Client: The target is a DUF2267 domain-containing protein from Candidatus Nomurabacteria, possibly just one domain of it, and the binder is a nanobody.

Target sequence: MRKNMKTIKENLVEMFELDKMPPEKAAETAERLGKLVFQAVLVRALPELSEKDFAEYEKIVGGQEGGEVIFKFLGEKVPDLEKIIAEEAESLRKELAGELTSV

Starting nanobody: QVQLQESGGGLVQAGGSLRLSCAVSGILVSDAIMYWYRQAPGKQRELVAIIAADGRKNYADSAKGRFTISRDNTKNTVYLQMDNLKPEDTAVYYCNAFDDGVSYWGQGTQVTVSS

This is the structural model for those sequences.
Amino acid sequence: MRKNMKTIKENLVEMFELDKMPPEKAAETAERLGKLVFQAVLVRALPELSEKDFAEYEKIVGGQEGGEVIFKFLGEKVPDLEKIIAEEAESLRKELAGELTSV
Amino acid sequence: QVQLQESGGGLVQAGGSLRLSCAVSGILVSDAIMYWYRQAPGKQRELVAIIAADGRKNYADSAKGRFTISRDNTKNTVYLQMDNLKPEDTAVYYCNAFDDGVSYWGQGTQVTVSS
Repeated sequence: MRKNMKTIKENLVEMFELDKMPPEKAAETAERLGKLVFQAVLVRALPELSEKDFAEYEKIVGGQEGGEVIFKFLGEKVPDLEKIIAEEAESLRKELAGELTSV
Repeated sequence: QVQLQESGGGLVQAGGSLRLSCAVSGILVSDAIMYWYRQAPGKQRELVAIIAADGRKNYADSAKGRFTISRDNTKNTVYLQMDNLKPEDTAVYYCNAFDDGVSYWGQGTQVTVSS
């Protein structure tokens, strides 16, 4: 179990102020934000994998493993994965702040 | 229920172009991570291009500058534009979707690039 996965979830809650909304809404929002960050991270990370490591990624995905297992694997193979995660979470926060201002 | 069907493959001379299509039913391409993979005989499958639900794209080094992934959400279809094709691009090209922890594969379309 990577310690960074728990820290990342805690950062999303603080970063997006999810503790300021009803618990049911907070849970739904956290899941949606996590999916968006996960996809953005994969777009940057997967092309860095060797053919051998990409084949292993496919096995992990096909096994219906959670995102924590996928991120643990990527962290072992992709340099600076944690930096990529932080950058994409911050990028999402800025994008949503702009949308909230326009609504 | 989910179906991915590739088309647009064929025989082309080196330097030529092809446009592959992946028609999807049963899921929305706008909600999934969509991929193009390829596999040449005797080789492992390799990533070619990826497009996330938010439209962000990336490519393997072998495809950068020559291939473009795109999608049309109203037709629920993903495309791969392949320009300046080389004999080493000869492979079966597969479309793949990853949605809600499940991976779905197409049947593949053959691309053959002659010298």

What is the site like?

Consultant: It is mostly helical. The target offers nonpolar side chains such as F38, L42, V43, L46, F54 and V61, alongside polar Q39 and charged K35, E58 and E88. The nanobody meets them with all three CDR loops and part of its framework. Numbering runs sequentially along each chain, not by an antibody scheme. All structures and outcomes here are computed, not measured. Each design is built on the best so far and compared with it; I call that the reference.

Client: What happens with D to E at position 99 and G to D at position 101, both in CDR3?

Consultant: The design ranks better and becomes the reference. The binder's D99 has a salt bridge to target K35 that E99 does not keep, although neighboring D100 retains its own. G101 only grazes target V61 and Q64, whereas D101 rests against target G66. That contact may help, but the swaps come together, so neither can take the credit.

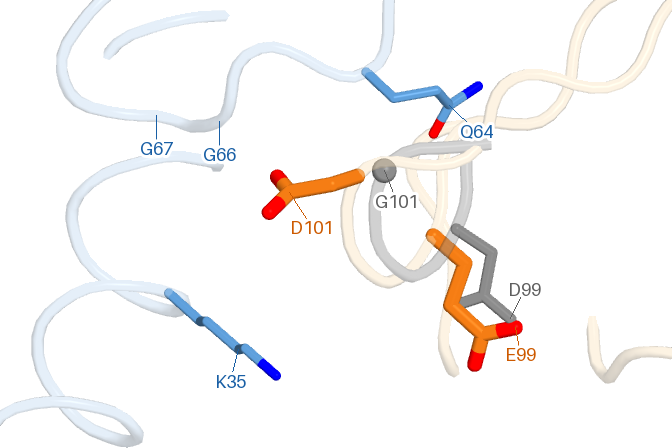
The swaps at binder positions 99 and 101 near target K35, Q64, G66 and G67, with old side chains gray, new ones orange and target residues blue. Here and below, any dashes link polar atoms that lie close in one sampled model; a bond that most other predictions lack is treated as absent in the text.

Client: And D to E at position 31 with Y to L at position 35, in CDR1?

Consultant: Predicted binding is about unchanged, so the reference stays. E31 forms a backbone hydrogen bond to target Q39, which D31 only brushes. Y35 lies against target F54 and E58 and hydrogen-bonds to E58, while leucine, with no ring or hydroxyl, just reaches target L46. Either gain and loss cancel, or neither matters much.

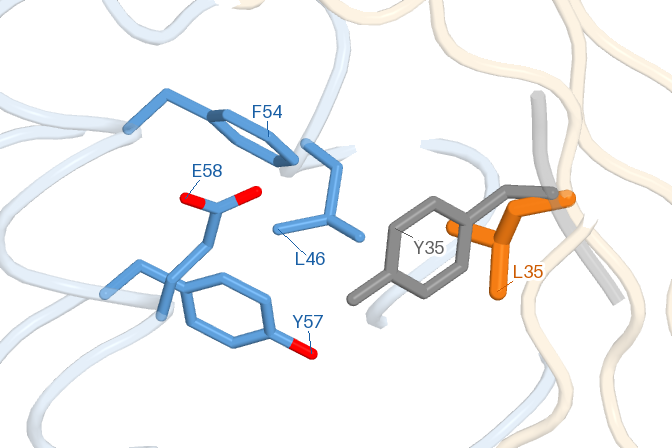
Y to L at position 35, with target L46, F54, Y57 and E58.

Client: How about K to T at position 57 in CDR2 and D to G at position 100 in CDR3?

Consultant: This pair is predicted to weaken binding and is dropped. Lysine and threonine at 57 both make only glancing contact with target V43. The likelier cause is G100, which has no carboxylate and gives up the remaining salt bridge to target K35.

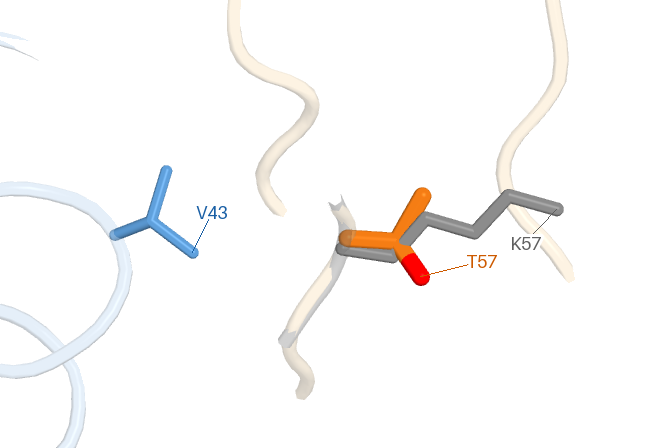
K to T at position 57, beside target V43.

Client: What about I to V at position 50 in CDR2, plus D to Y at position 101?

Consultant: It ranks far worse, and the reference stands. In the reference, I50 sits against target V43 and D101 against target G66. Valine shortens one side chain and tyrosine greatly enlarges the other, but the variant has no reliable predicted pose, so I cannot say which does the harm.

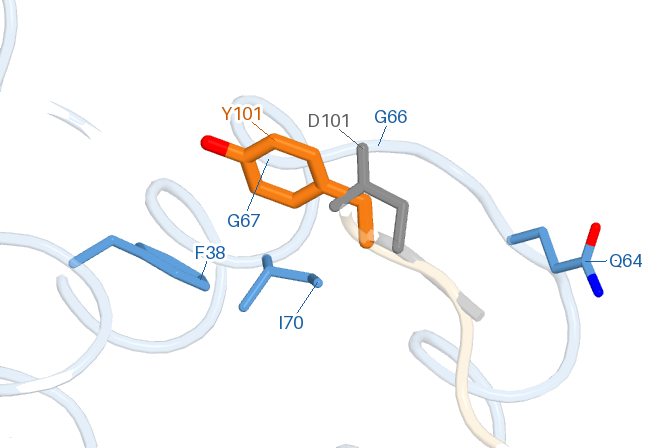
D to Y at position 101, with target F38, Q64, G66, G67 and I70.

Client: Take K to R at position 57, F to S at position 98 and D to E at position 100.

Consultant: These swaps are predicted to destabilize the complex greatly and are discarded. The binder's placement becomes too uncertain to read contacts from. Both charged swaps preserve their charge, while serine removes a CDR3 ring that nestles among target F38, V61 and I70. That loss is a suspect, as is a longer acid fitting target K35 poorly.

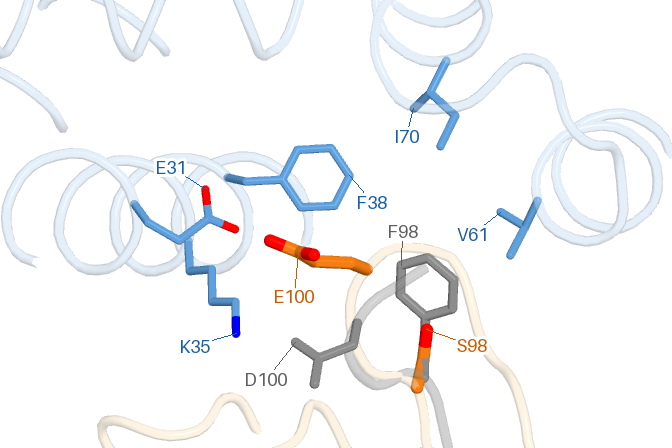
F to S at position 98 and D to E at position 100, with target E31, K35, F38, V61 and I70.

Client: What if it is Y to M at position 59 in CDR2 and F to M at position 98?

Consultant: That design is predicted to bind worse, so we keep the reference. Position 59 skims target P47 either way. M98 holds on to target V61 but loses F38 and I70, suggesting that a flexible chain covers this nonpolar patch less well than the ring.

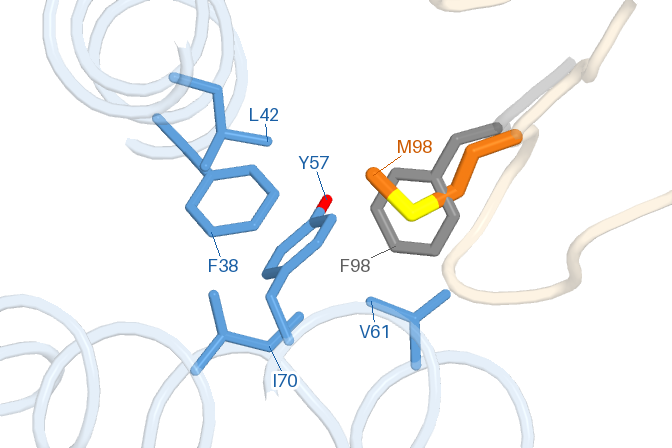
F to M at position 98, with target F38, L42, Y57, V61 and I70.

Client: How do I to L at position 33, D to R at position 54 and K to F at position 57 fare?

Consultant: They are predicted to strengthen binding greatly, and all three enter the reference. In CDR2, D54 has no lasting contact, but R54 lies along target L36, L92 and E95 and forms a salt bridge with E95. Arginine suits that spot, with a long stem for the leucines and a positive tip for the acid. Binder A52 also settles against target Q39. In CDR1, L33 meets target Q39 and L42 as isoleucine does, and F57 still only grazes target V43. R54 is the most visible explanation, though it is not isolated.

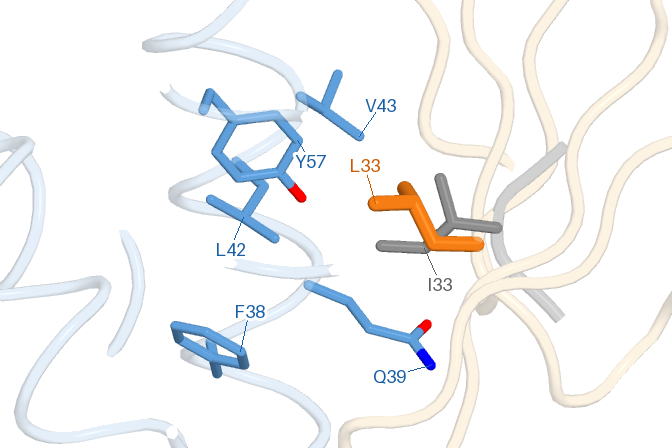
I to L at position 33, with target F38, Q39, L42, V43 and Y57.

Client: What of A to V at position 53 in CDR2 and F to G at position 98?

Consultant: The design ranks worse and is set aside. A53 makes a backbone hydrogen bond to target Q39; bulkier V53 loses it and only brushes Q39 and L36. Glycine at 98 abandons target F38 and V61. Binder R56 gains a hydrogen bond to target S91, apparently too little to compensate.

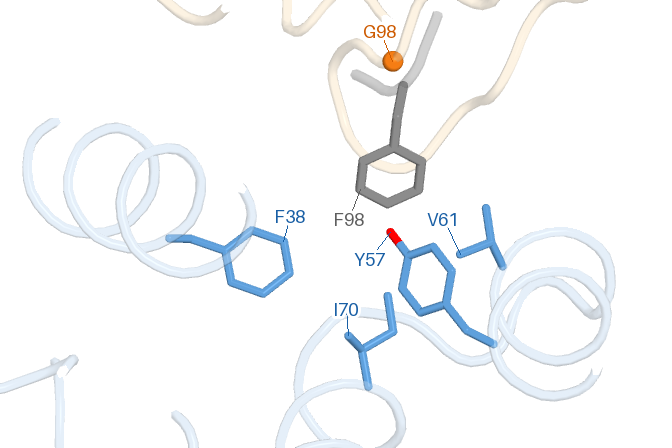
F to G at position 98, with target F38, Y57, V61 and I70.

Client: Consider L to I at position 33, R to I at position 54 and S to D at position 103.

Consultant: Predicted binding weakens sharply, and none is kept. I33 retains target Q39 but not L42. I54 reaches only target L36, losing L92 and the E95 salt bridge, and binder D31 loses its backbone hydrogen bond to Q39. These losses seem to outweigh D103, in CDR3, moving against target V61 and binder R56 picking up target S91 and E95.

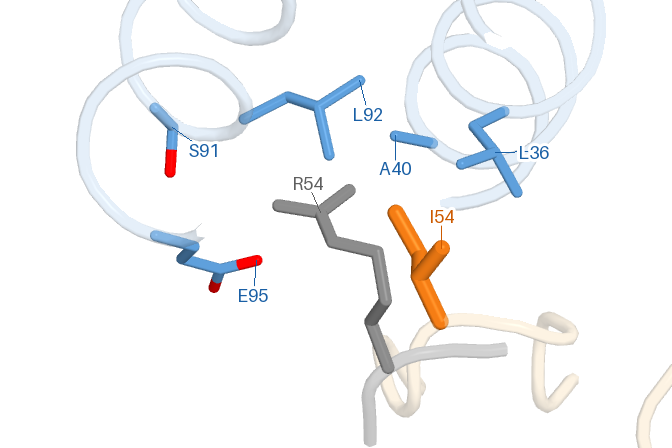
R to I at position 54, with target L36, A40, S91, L92 and E95.

Client: And L to Y at position 33 with D to Y at position 101?

Consultant: This one ranks far worse, leaving the reference in place. Y33 keeps target Q39 and L42 and adds a hydrogen bond to the Q39 backbone. Y101 extends from target G66 to F38, G67 and I70. The richer contacts do not explain the result, though the large rings may be hard to accommodate.

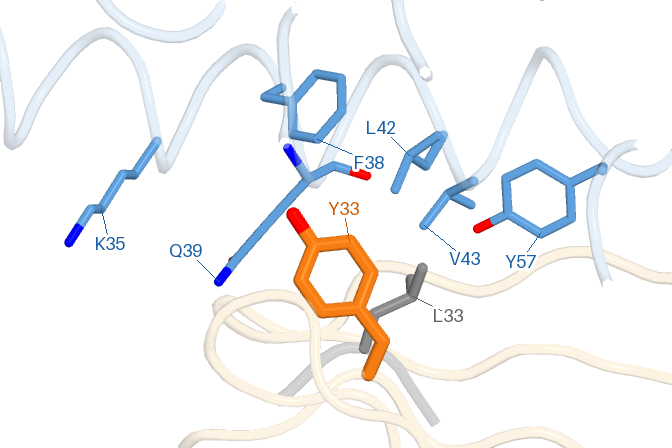
L to Y at position 33, with target K35, F38, Q39, L42, V43 and Y57.

Client: What comes of L to I at position 33, A to V at position 53 and R to H at position 54?

Consultant: The design is predicted to bind far worse and is not carried forward. I33 again loses target L42. V53 rests on target Q39 without the backbone hydrogen bond, and binder D31 loses its bond to Q39 too. Histidine, shorter than arginine and mostly neutral, reaches only target L36. Binder R56 takes over the E95 salt bridge and meets target A40, which appears to be no substitute.

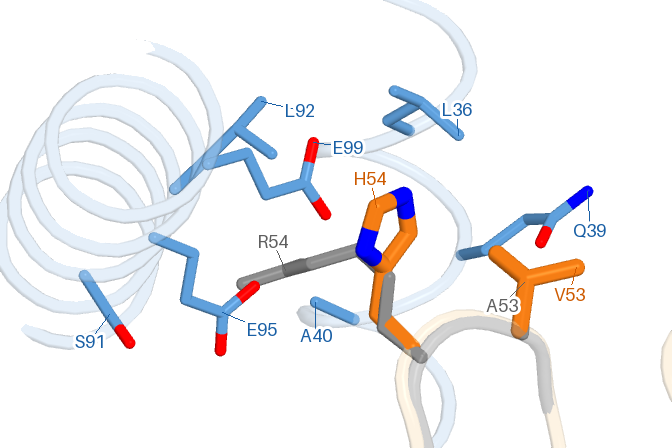
R to H at position 54 and A to V at position 53, with target L36, Q39, A40, S91, L92, E95 and E99.

Client: How about G to D at position 55 in CDR2 and S to A at position 103?

Consultant: Together they are predicted to stabilize the complex, making this the reference. Position 55 has no persistent target contact before or after. S103 only skims target V61, whereas alanine's methyl sits against it, a natural nonpolar match. Framework W105 also gains target V61, G62 and a hydrogen bond to E58. A103 may let this edge close up, though D55 could contribute indirectly.

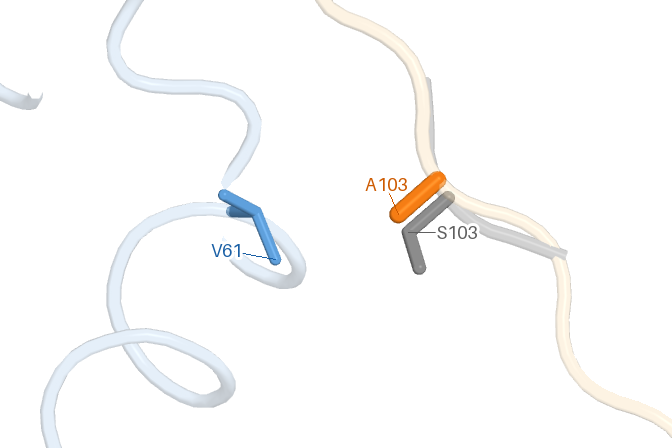
S to A at position 103, beside target V61.

Client: What about Y to S at position 35 and Y to F at position 59?

Consultant: The ranking hardly moves, and the reference is retained. S35 gives up the tyrosine's contacts with target F54 and E58, while F59 still just brushes target P47. Binder R45 leaves target F54 and A52 leaves Q39, but binder E46 also escapes a likely repulsion from target E51. With the earlier leucine result, this suggests Y35 is dispensable.

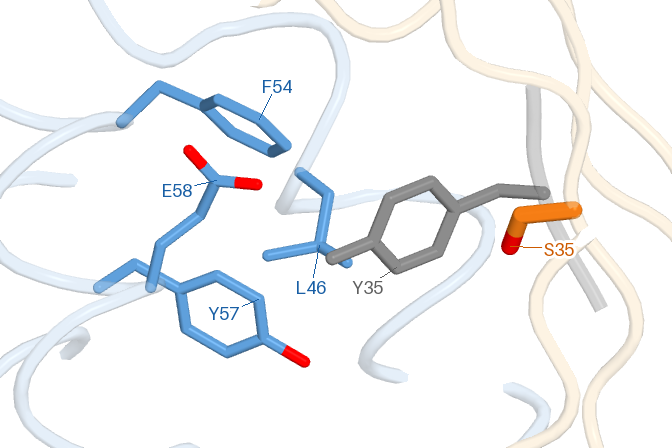
Y to S at position 35, with target L46, F54, Y57 and E58.

Client: And F to P at position 98 with D to L at position 101?

Consultant: The design is predicted to bind about as well, so it does not replace the reference. P98 trades the ring's hold on target F38, V61 and I70 for light contact with Y57 and V61. L101 leaves target G66 and grazes V61. Binder A103 and W105 lose V61, W105 loses its hydrogen bond to target E58, and Y35 gains target L46. The contacts do not explain the tolerance. Proline might stiffen the loop usefully; in any case, F98 is not always required.

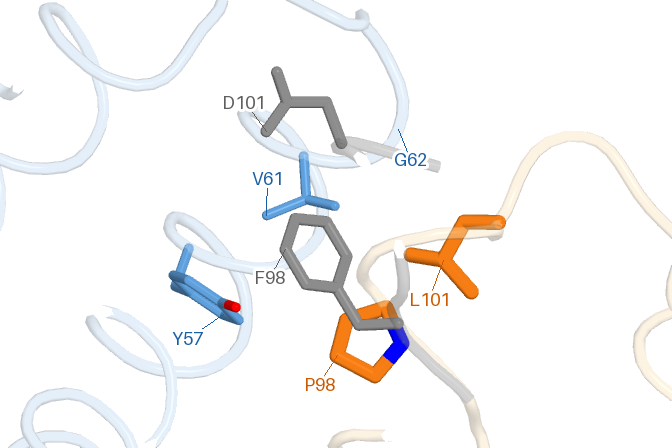
F to P at position 98 and D to L at position 101, with the old binder laid onto the new pose near target Y57, V61 and G62.

Client: Take L to S at position 33, F to V at position 57 and D to Q at position 100.

Consultant: A large destabilization is predicted, and the swaps are dropped. Small, polar S33 scarcely reaches target Q39 and L42, and neutral Q100 loses the salt bridge to target K35. V57 remains marginal at target V43, while binder Y35 shifts from target F54 and E58 to L46. The losses at 33 and 100 are the likeliest causes.

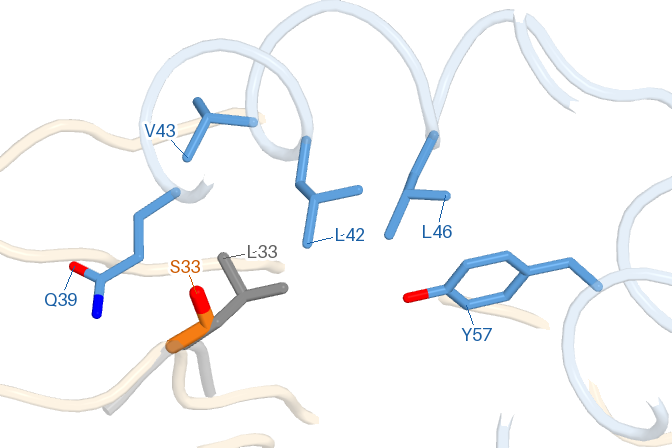
L to S at position 33, with target Q39, L42, V43, L46 and Y57.

Client: What happens with A to K at position 32 in CDR1 and R to A at position 54?

Consultant: It ranks worse, so the reference holds. Position 32 only brushes target Q39 with either residue. A54 loses target L36, L92 and E95 altogether, although binder R56 pairs with E95 instead. With so little changing at 32, this is the clearest hint that R54 matters.

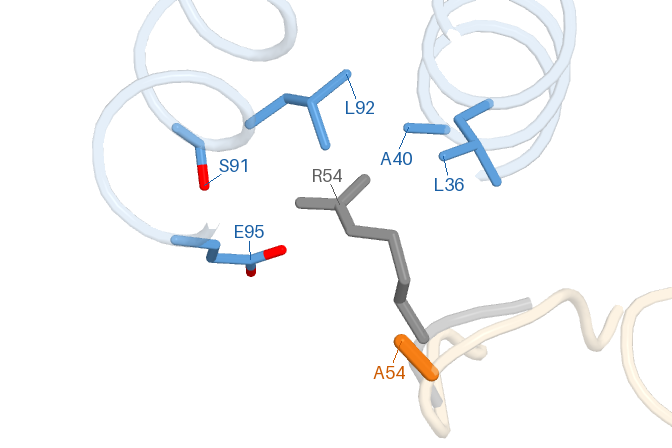
R to A at position 54, with target L36, A40, S91, L92 and E95.

Client: How do A to R at position 52 and R to M at position 56, both in CDR2, fare?

Consultant: They are predicted to weaken binding severely and are not kept. In the reference, A52 sits against target Q39, and R56 lies on target V43 and forms a salt bridge with E88. Arginine could crowd the first spot, and methionine cannot make that bridge. Without a dependable pose, both remain inferences.

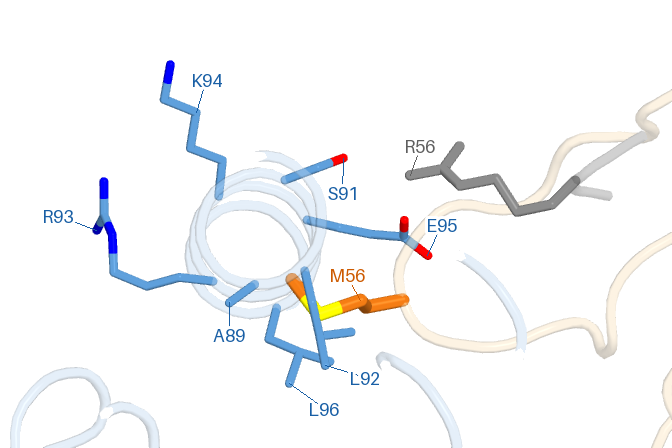
R to M at position 56, with the variant laid onto the earlier design's pose near target A89, S91, L92, R93, K94, E95 and L96.

Client: And L to R at position 33 with R to W at position 54?

Consultant: This design ranks far worse, and the reference stays. No trustworthy pose emerges. R33 would bring a charge to where leucine meets target Q39 and nonpolar L42, and W54 cannot form the salt bridge with target E95. Either could be responsible.

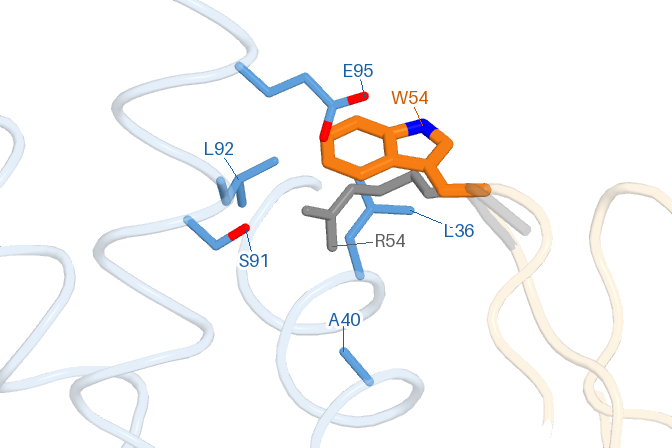
R to W at position 54, with target L36, A40, S91, L92 and E95.

Client: Which design is best overall?

Consultant: The one carrying L33, R54, D55, F57, E99, D101 and A103. It ranks far better than the start, and its interface is predicted with confidence.

Final sequence: QVQLQESGGGLVQAGGSLRLSCAVSGILVSDALMYWYRQAPGKQRELVAIIAARDRFNYADSAKGRFTISRDNTKNTVYLQMDNLKPEDTAVYYCNAFEDDVAYWGQGTQVTVSS

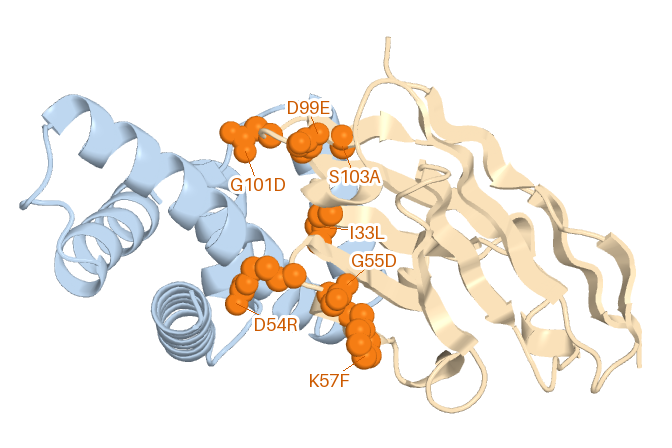
The whole final complex, with the target pale blue, the binder pale orange and side chains that differ from the start as orange spheres.

Client: So what does this target want from a binder?

Consultant: The predictions favor a nonpolar center with matched charges around it, though every swap comes with others, so individual roles are inferred. In CDR1, they favor leucine at 33 against target Q39 and L42. In CDR2, they favor I50 on target V43 and L46, small residues at 52 and 53 beside Q39, and arginines at 54 and 56 for target E95 and E88. In CDR3, they favor D100 for target K35, A103 on V61, and generally F98 against F38, V61 and I70, although proline paired with L101 is tolerated.

Binder Y37, R45, L47, N58 and W105 also carry the modelled interface but are never varied, while positions 31 and 35 look permissive. The predictions argue against replacing L33, R54 or D100, enlarging 52 or 53, or putting tyrosine at 101, even where a larger side chain adds contacts.